# Shaping a minibinder against a YecA family protein

The target, a YecA family protein from Microbulbifer: MSAKKMSFDDLANQIVAAGGKVGPSELHGFICGLLAAGSRPDAGRWQKEAGEFLGLEAVPAELNNDVQALAKKSLDDFSEKDFSFEPLLSDSDELAERGQTLCLWCEGFLHGFGIGKYTGELLPTSSEALKDMAEIAQLDAEGMENDSEQERQLFEVQEYVRMGALNIFVECNDAAQGDSAAASQKPAGPTLH

The starting binder, 63 residues long: MDKDSEKELERMKKLVEFLLENSEELAELKDEILELVKEETLEGYYKVMRILSRVYRKFLIKR

A model of the two together, with the target as the first chain:
Amino acid sequence: MSAKKMSFDDLANQIVAAGGKVGPSELHGFICGLLAAGSRPDAGRWQKEAGEFLGLEAVPAELNNDVQALAKKSLDDFSEKDFSFEPLLSDSDELAERGQTLCLWCEGFLHGFGIGKYTGELLPTSSEALKDMAEIAQLDAEGMENDSEQERQLFEVQEYVRMGALNIFVECNDAAQGDSAAASQKPAGPTLH
Amino acid sequence: MDKDSEKELERMKKLVEFLLENSEELAELKDEILELVKEETLEGYYKVMRILSRVYRKFLIKR
């Protein structure tokens, strides 16, 4: 078990210290959307993309390392067949804050997926998930109250988003990630040489 | 992947059972939800999760 270097609060503090204008959940969504679209940026590309997304001309080295570590962890979680992937959301006692970070995560995911420029066709399940994330990104969670029913309701929306992101990743990365979602025949030949 | 898929199916099955027992707002959708999950497939549970998301995010919109 690796150390939990990418806590929401730690990343938020690094972003604020660097002068970034985007919180941890939106950044994580952006990273995941890019990966889900099949993009695999190298270190320099991550620095450029994260800088532009965060509104920074220069990403401090520590924040850049954390972005790359978060991207690697997210890719590993997406690729592990144990469904371990989770959006990086606030764990605040305030349900409205948690709900807002889910909405921001969806906004980031859509942005990253668009930049990743996936060119294949999407099956209905994945296209529906993207459309639903766009609707969730527009929700206003500020009025949520701390009660057990609203907490359960938010949990279910979170679970849908988590599984939707996994499904989109699997569909869009089938050949690249080695996910066994394609059950019958493995491609016999590589695509390049 | 059957083994990991079976773990996720069991988790989703328990979740759906809990919600159907404890949520009045799902009462009108109970028969549809049960039909979707009767074959116990990830695809069926994904469709249920989409239904839940649509029902529950309407409560997230404050006016």

The site centers on a target helix running through Glu156, Glu159, Tyr160, Arg162 and Met163. On one side lies the target loop bearing Asp82 and Phe83, met by binder helix 1. On the other, binder helix 3 meets the target's acidic Glu128, Asp132 and Glu135 and hydrophobic Ile136 and Leu139.

All structures and outcomes here are computed predictions, not experimental measurements. Each mutant is compared with the incumbent, the best design so far, and every replacement is in the binder.

## The acidic patch

Q: What does Arg57Phe do in helix 3?

A: Predicted affinity rises sharply, and this mutant becomes the incumbent. Arginine forms salt bridges with target Asp132 and Glu135, whereas phenylalanine rests against Glu135 and Ile136. Nonpolar packing may compensate for the lost charge pairs, though helix 1 contacts also shift.

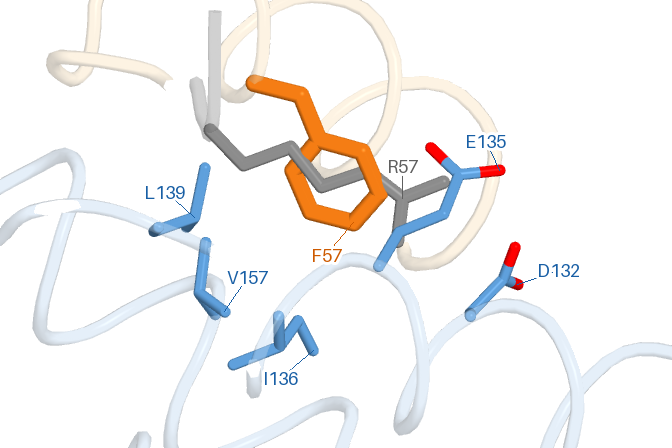
Arg57Phe, old side chain gray and new orange, with target Asp132, Glu135 and Ile136 in blue. Each close-up shows one of several predicted models, with close polar atoms joined by dashes; a bond that most other predictions lack is treated as absent in the text.

Q: How does Ser5Trp in helix 1 fare with Glu43Gln and Arg50Phe in helix 3?

A: The mutant comes out far behind in the prediction, with no reliable bound arrangement. Binder Ser5 and Glu43 contribute little contact, while Arg50 pairs with target Glu128 and Asp132. Losing those salt bridges is a plausible cause, but is not tested alone.

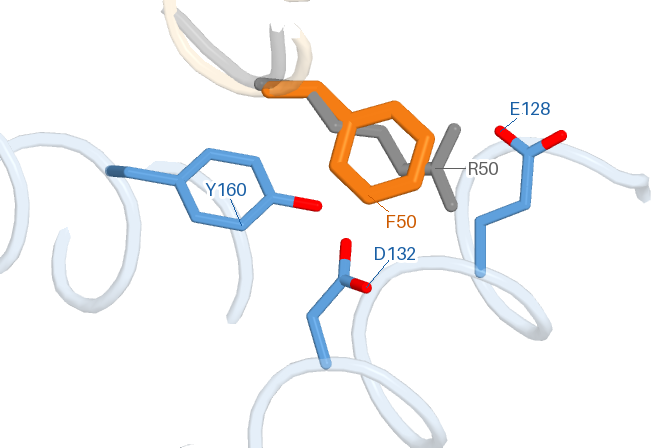
Arg50Phe overlaid on the incumbent's pose, beside target Glu128, Asp132 and Tyr160.

## The ends of the interface

Q: What about Asp2Arg, in the binder's opening loop?

A: Predicted binding is essentially unchanged, so the incumbent stays. Arginine reaches target Leu166 and Val170, where aspartate has no steady partner. Extra contact need not bring a gain.

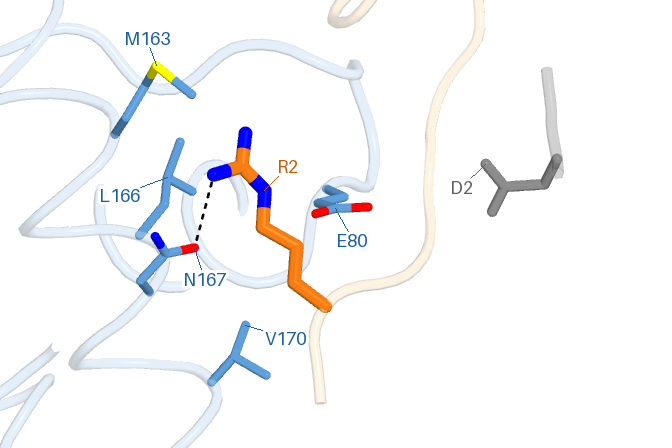
Asp2Arg near target Leu166 and Val170, with the old binder overlaid on the new pose.

Q: What follows from Tyr56Leu, Phe59Ser and Arg63Leu, toward the binder's other end?

A: The calculation strongly disfavors them and cannot place the binder with confidence. In the incumbent, Tyr56 lies against target Gln153 and Glu156, while Phe59 and Arg63 only graze the surface, making the lost tyrosine the likeliest suspect.

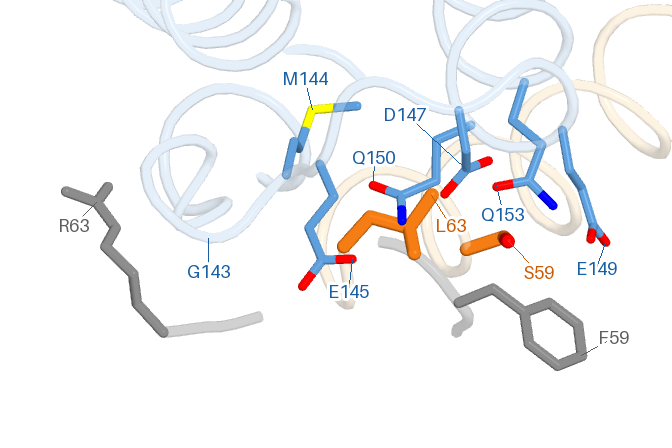
Arg63Leu and Phe59Ser overlaid on the incumbent's pose, near target Met144 and Gln153.

Q: How does Asp4Leu, early in helix 1, compare?

A: It is predicted to weaken binding greatly. Aspartate sits against target Asp82, and the leucine mutant finds no dependable pose. That modest contact does not explain so large a loss.

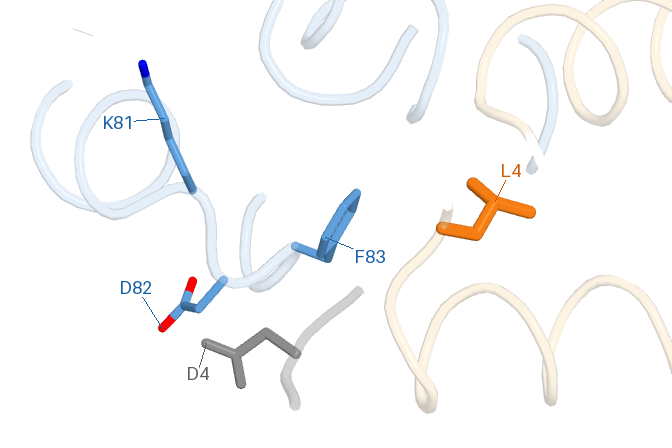
Asp4Leu overlaid on the incumbent's pose, beside target Lys81, Asp82 and Phe83.

## Around the target's Tyr160

Q: What happens with Tyr46Leu in helix 3?

A: Predicted affinity falls steeply, and the binder's placement becomes uncertain. Tyrosine spans target Thr125, Tyr160, Met163 and Gly164, a surface that the smaller leucine probably cannot cover.

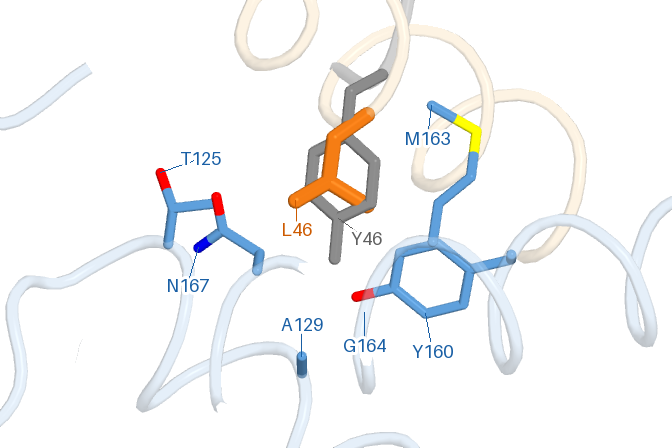
Tyr46Leu among target Thr125, Tyr160, Met163 and Gly164.

Q: And Leu19Ala in helix 1, with Leu52Ile and Phe57Arg in helix 3?

A: The modelled interaction gets stronger, and all three are carried forward. Binder Ala19 largely withdraws from target Glu156, while Ile52 maintains its predecessor's contact there. Arg57 regains its salt bridges to target Asp132 and Glu135 and lies along Ile136 and Val157. Since phenylalanine wins the earlier direct comparison, the other replacements may outweigh the reversal or change its setting.

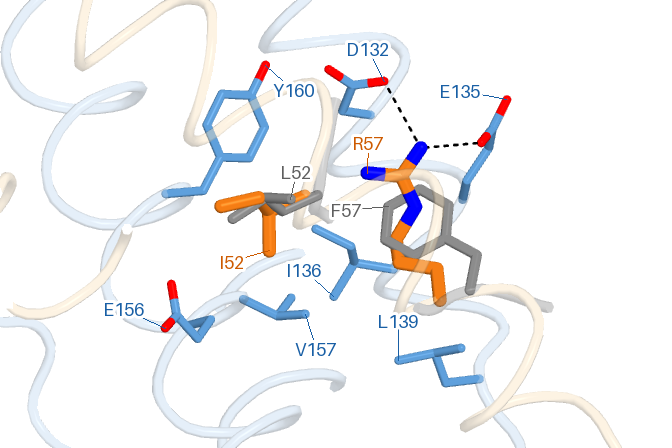
Phe57Arg and Leu52Ile with target Asp132, Glu135, Ile136 and Glu156.

## Around the target's Phe83 and Glu159

Q: How do Asp4Lys, Glu8Asp and Leu15Met fare together in helix 1?

A: They come out far behind in the prediction. Lys4 trades target Asp82 for Phe78, Glu80 and Phe83. Asp8 retains the salt bridge to target Arg162 but leaves Phe83, and Met15 keeps leucine's partners. The rearrangement along the target loop may be responsible.

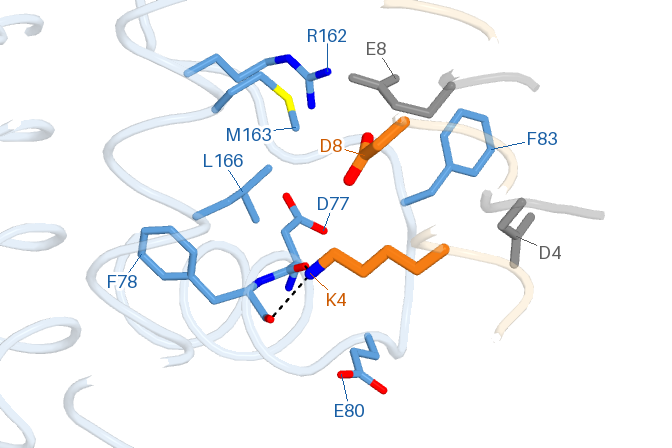
Asp4Lys and Glu8Asp with target Phe78, Glu80, Phe83 and Arg162.

Q: What about Glu8Lys, Glu25Asp and Leu42His, one in each helix?

A: Predicted affinity falls. Lys8 cannot pair with target Arg162 as glutamate does, His42 loses leucine's contact with target Phe83, and Asp25 leaves a negative charge near target Glu149. Either lost contact could matter.

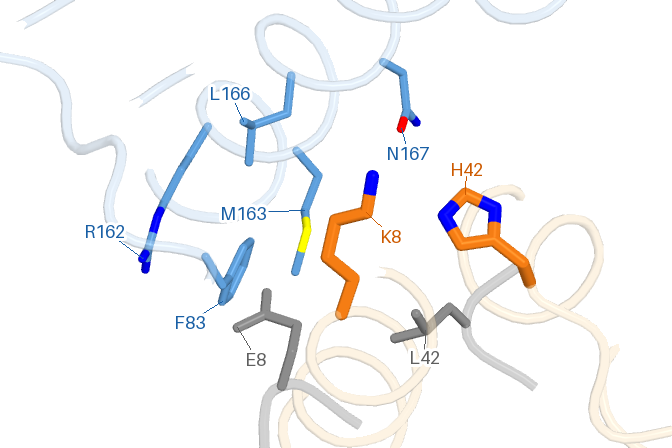
Glu8Lys and Leu42His near target Phe83, Arg162 and Leu166.

Q: Where do Tyr46Ile, Met49Arg and Arg50Phe, all in helix 3, leave the design?

A: The modelled interaction gets much weaker, with no convincing pose. The original residues cover target Glu159, Tyr160 and Met163 and pair with Glu128 and Asp132. The result fits the earlier losses involving binder positions 46 and 50 without apportioning blame.

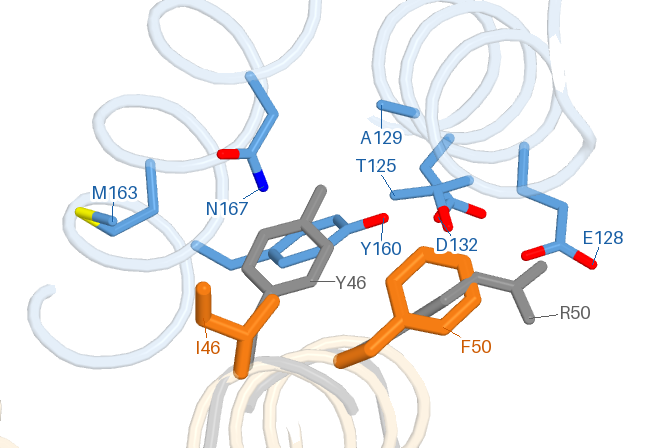
Arg50Phe and Tyr46Ile overlaid on the incumbent's pose, near target Glu128, Asp132 and Tyr160.

Q: What if Glu8Asp comes with Leu15Phe and the terminal Arg63Lys?

A: The calculation disfavors this mutant. The shorter Asp8 still touches target Phe83 but here loses Arg162. Phe15 meets the same residues as leucine, and Lys63 has no steady partner. The missing salt bridge may contribute, although the earlier Asp8 mutant falls behind even with it.

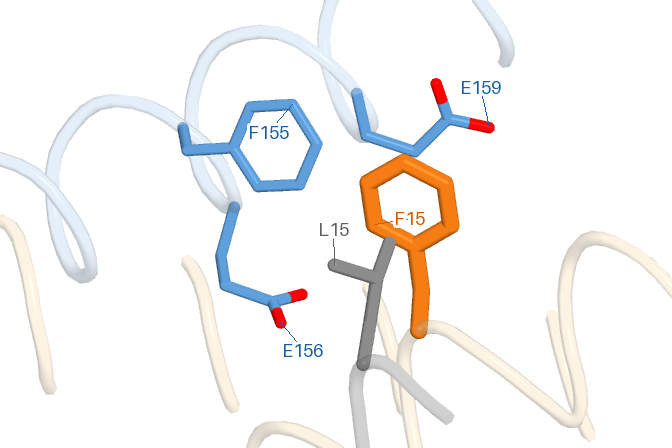
Leu15Phe against target Phe155, Glu156 and Glu159.

## Along the target's central helix

Q: What is the effect of Leu15Asn and Ala19Ser in helix 1, plus Glu25Leu in helix 2?

A: The mutant comes out ahead in the prediction and becomes the incumbent. Asn15 gives up leucine's packing against target Phe155, Glu156 and Glu159, and Ser19, like alanine, only brushes Glu156. Leu25 removes a negative charge near target Glu149, while binder Met12 and Met49 settle against target Met163. Reduced repulsion and this repacking may both help, but no replacement is isolated.

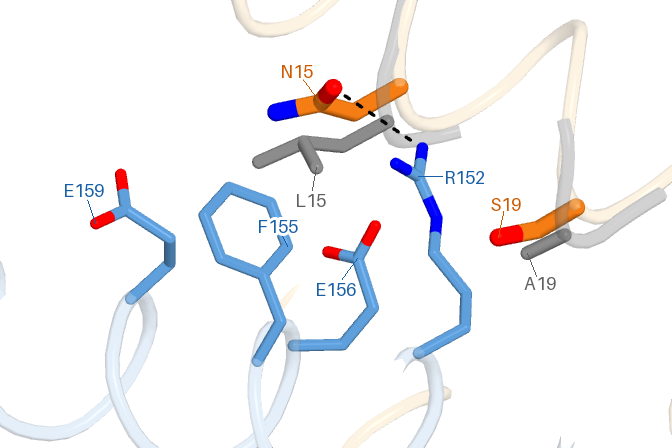
Leu15Asn and Ala19Ser beside target Arg152, Phe155 and Glu156.

Q: Does restoring leucine with Asn15Leu, alongside Tyr56Phe and Ile61Leu, change anything?

A: Predicted affinity holds about level, and the incumbent stays. Leu15 recovers its packing, and Leu61 adds target Cys103 and Ala141 to the existing Leu139 contact. Phe56 keeps target Gln153 and Glu156, suggesting that tyrosine's hydroxyl is dispensable.

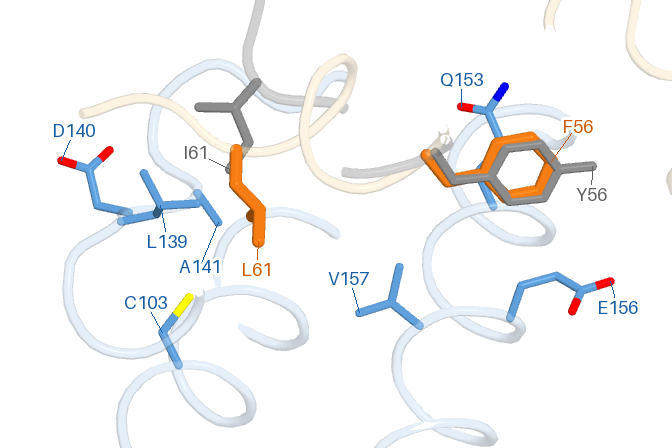
Ile61Leu and Tyr56Phe with target Leu139, Ala141, Gln153 and Glu156.

Q: How does the combination of Asp4Trp, Met49Arg and Tyr56Leu do?

A: It is predicted to weaken binding severely, and no trustworthy pose emerges. The incumbent's Met49 fits against target Glu159, Tyr160 and Met163, where arginine may be hard to accommodate. Yet binder Asp4 and the ring at 56 also disappear, and both are absent from other disfavored mutants.

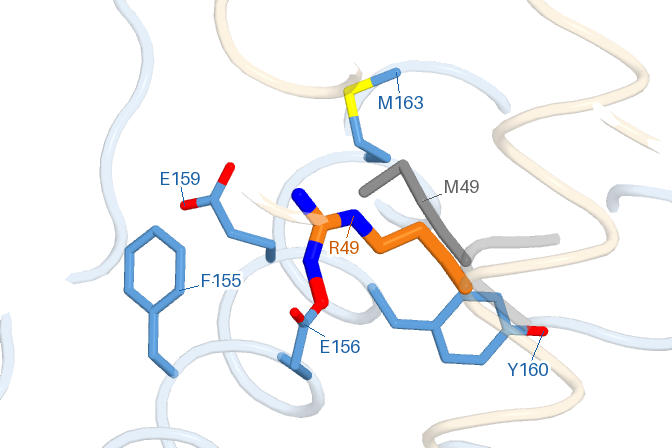
Met49Arg beside target Glu159, Tyr160 and Met163.

Q: What does Arg11Pro do within helix 1?

A: Predicted affinity falls a long way. The salt bridge from Arg11 to target Glu159 vanishes, as does the one from binder Glu8 to target Arg162. Proline lacks a backbone hydrogen-bond donor, so it may also distort the helix.

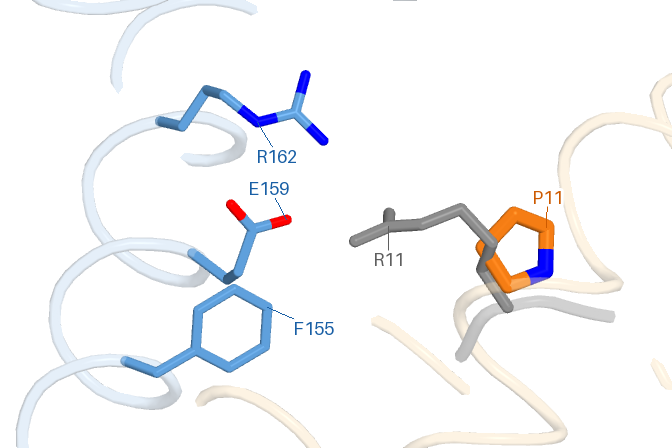
Arg11Pro near target Phe155, Glu159 and Arg162.

Q: What about Glu8Val in helix 1, with Ile52Lys and Ile61His in helix 3?

A: The modelled interaction gets weaker. Lys52 turns a packing contact with target Glu156 into a salt bridge, and His61 stays on target Leu139. However, Val8 cannot pair with target Arg162, and binder Arg11 loses its bridge to target Glu159. Those losses may outweigh the gain.

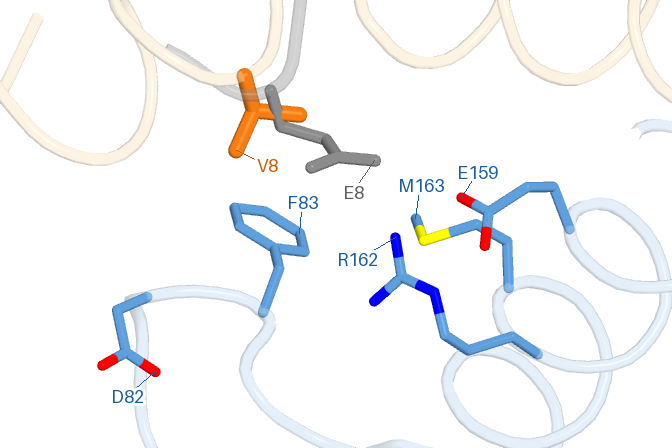
Glu8Val near target Phe83, Glu159 and Arg162.

Q: How does Ile52Val fare alone?

A: The prediction barely moves, so Ile52 stays. Valine also rests against target Glu156, suggesting that a slightly smaller branched side chain suffices.

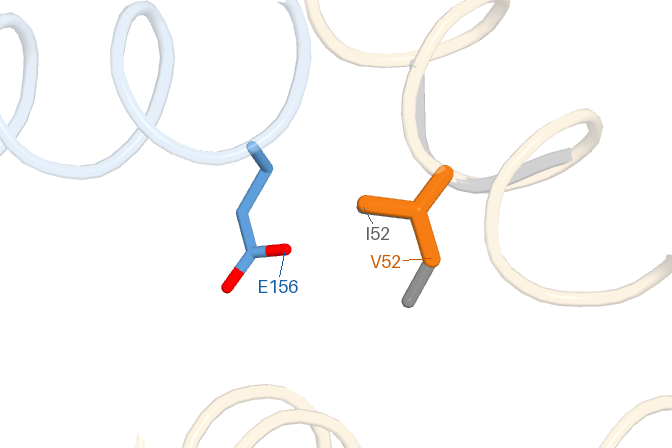
Ile52Val beside target Glu156.

## The whole interface

The best design overall: MDKDSEKELERMKKNVEFSLENSELLAELKDEILELVKEETLEGYYKVMRIISRVYRKFLIKR

It differs from the start by Leu15Asn, Leu19Ser, Glu25Leu and Leu52Ile, and comes out far ahead of it in the prediction, with a confidently modelled interface.

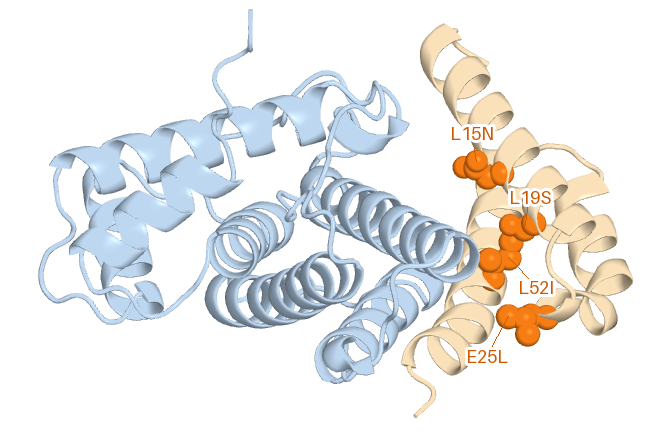
The whole complex, target pale blue and binder pale orange, with side chains that differ from the start as orange spheres.

The predictions favor a binder whose helix 3 covers the target's central helix. They support tyrosine at 46 against target Tyr160 and Met163 and, less directly, methionine at 49 and an aromatic ring at 56. Isoleucine or valine serves at 52, while hydrophobic residues at 60 and 61 meet target Met144 and Leu139. At the acidic patch, the favored designs keep Arg50. Position 57 accommodates phenylalanine or arginine, with phenylalanine far ahead in the only isolated comparison.

On helix 1, the calculation favors keeping Asp4, with Glu8 facing target Arg162 and Arg11 facing target Glu159. Small polar residues at 15 and 19 and an uncharged residue at 25 are favored as a group. The predictions argue against proline at 11, leucine at 4 or 46, and combinations that remove the salt bridges of binder positions 8, 11 or 50.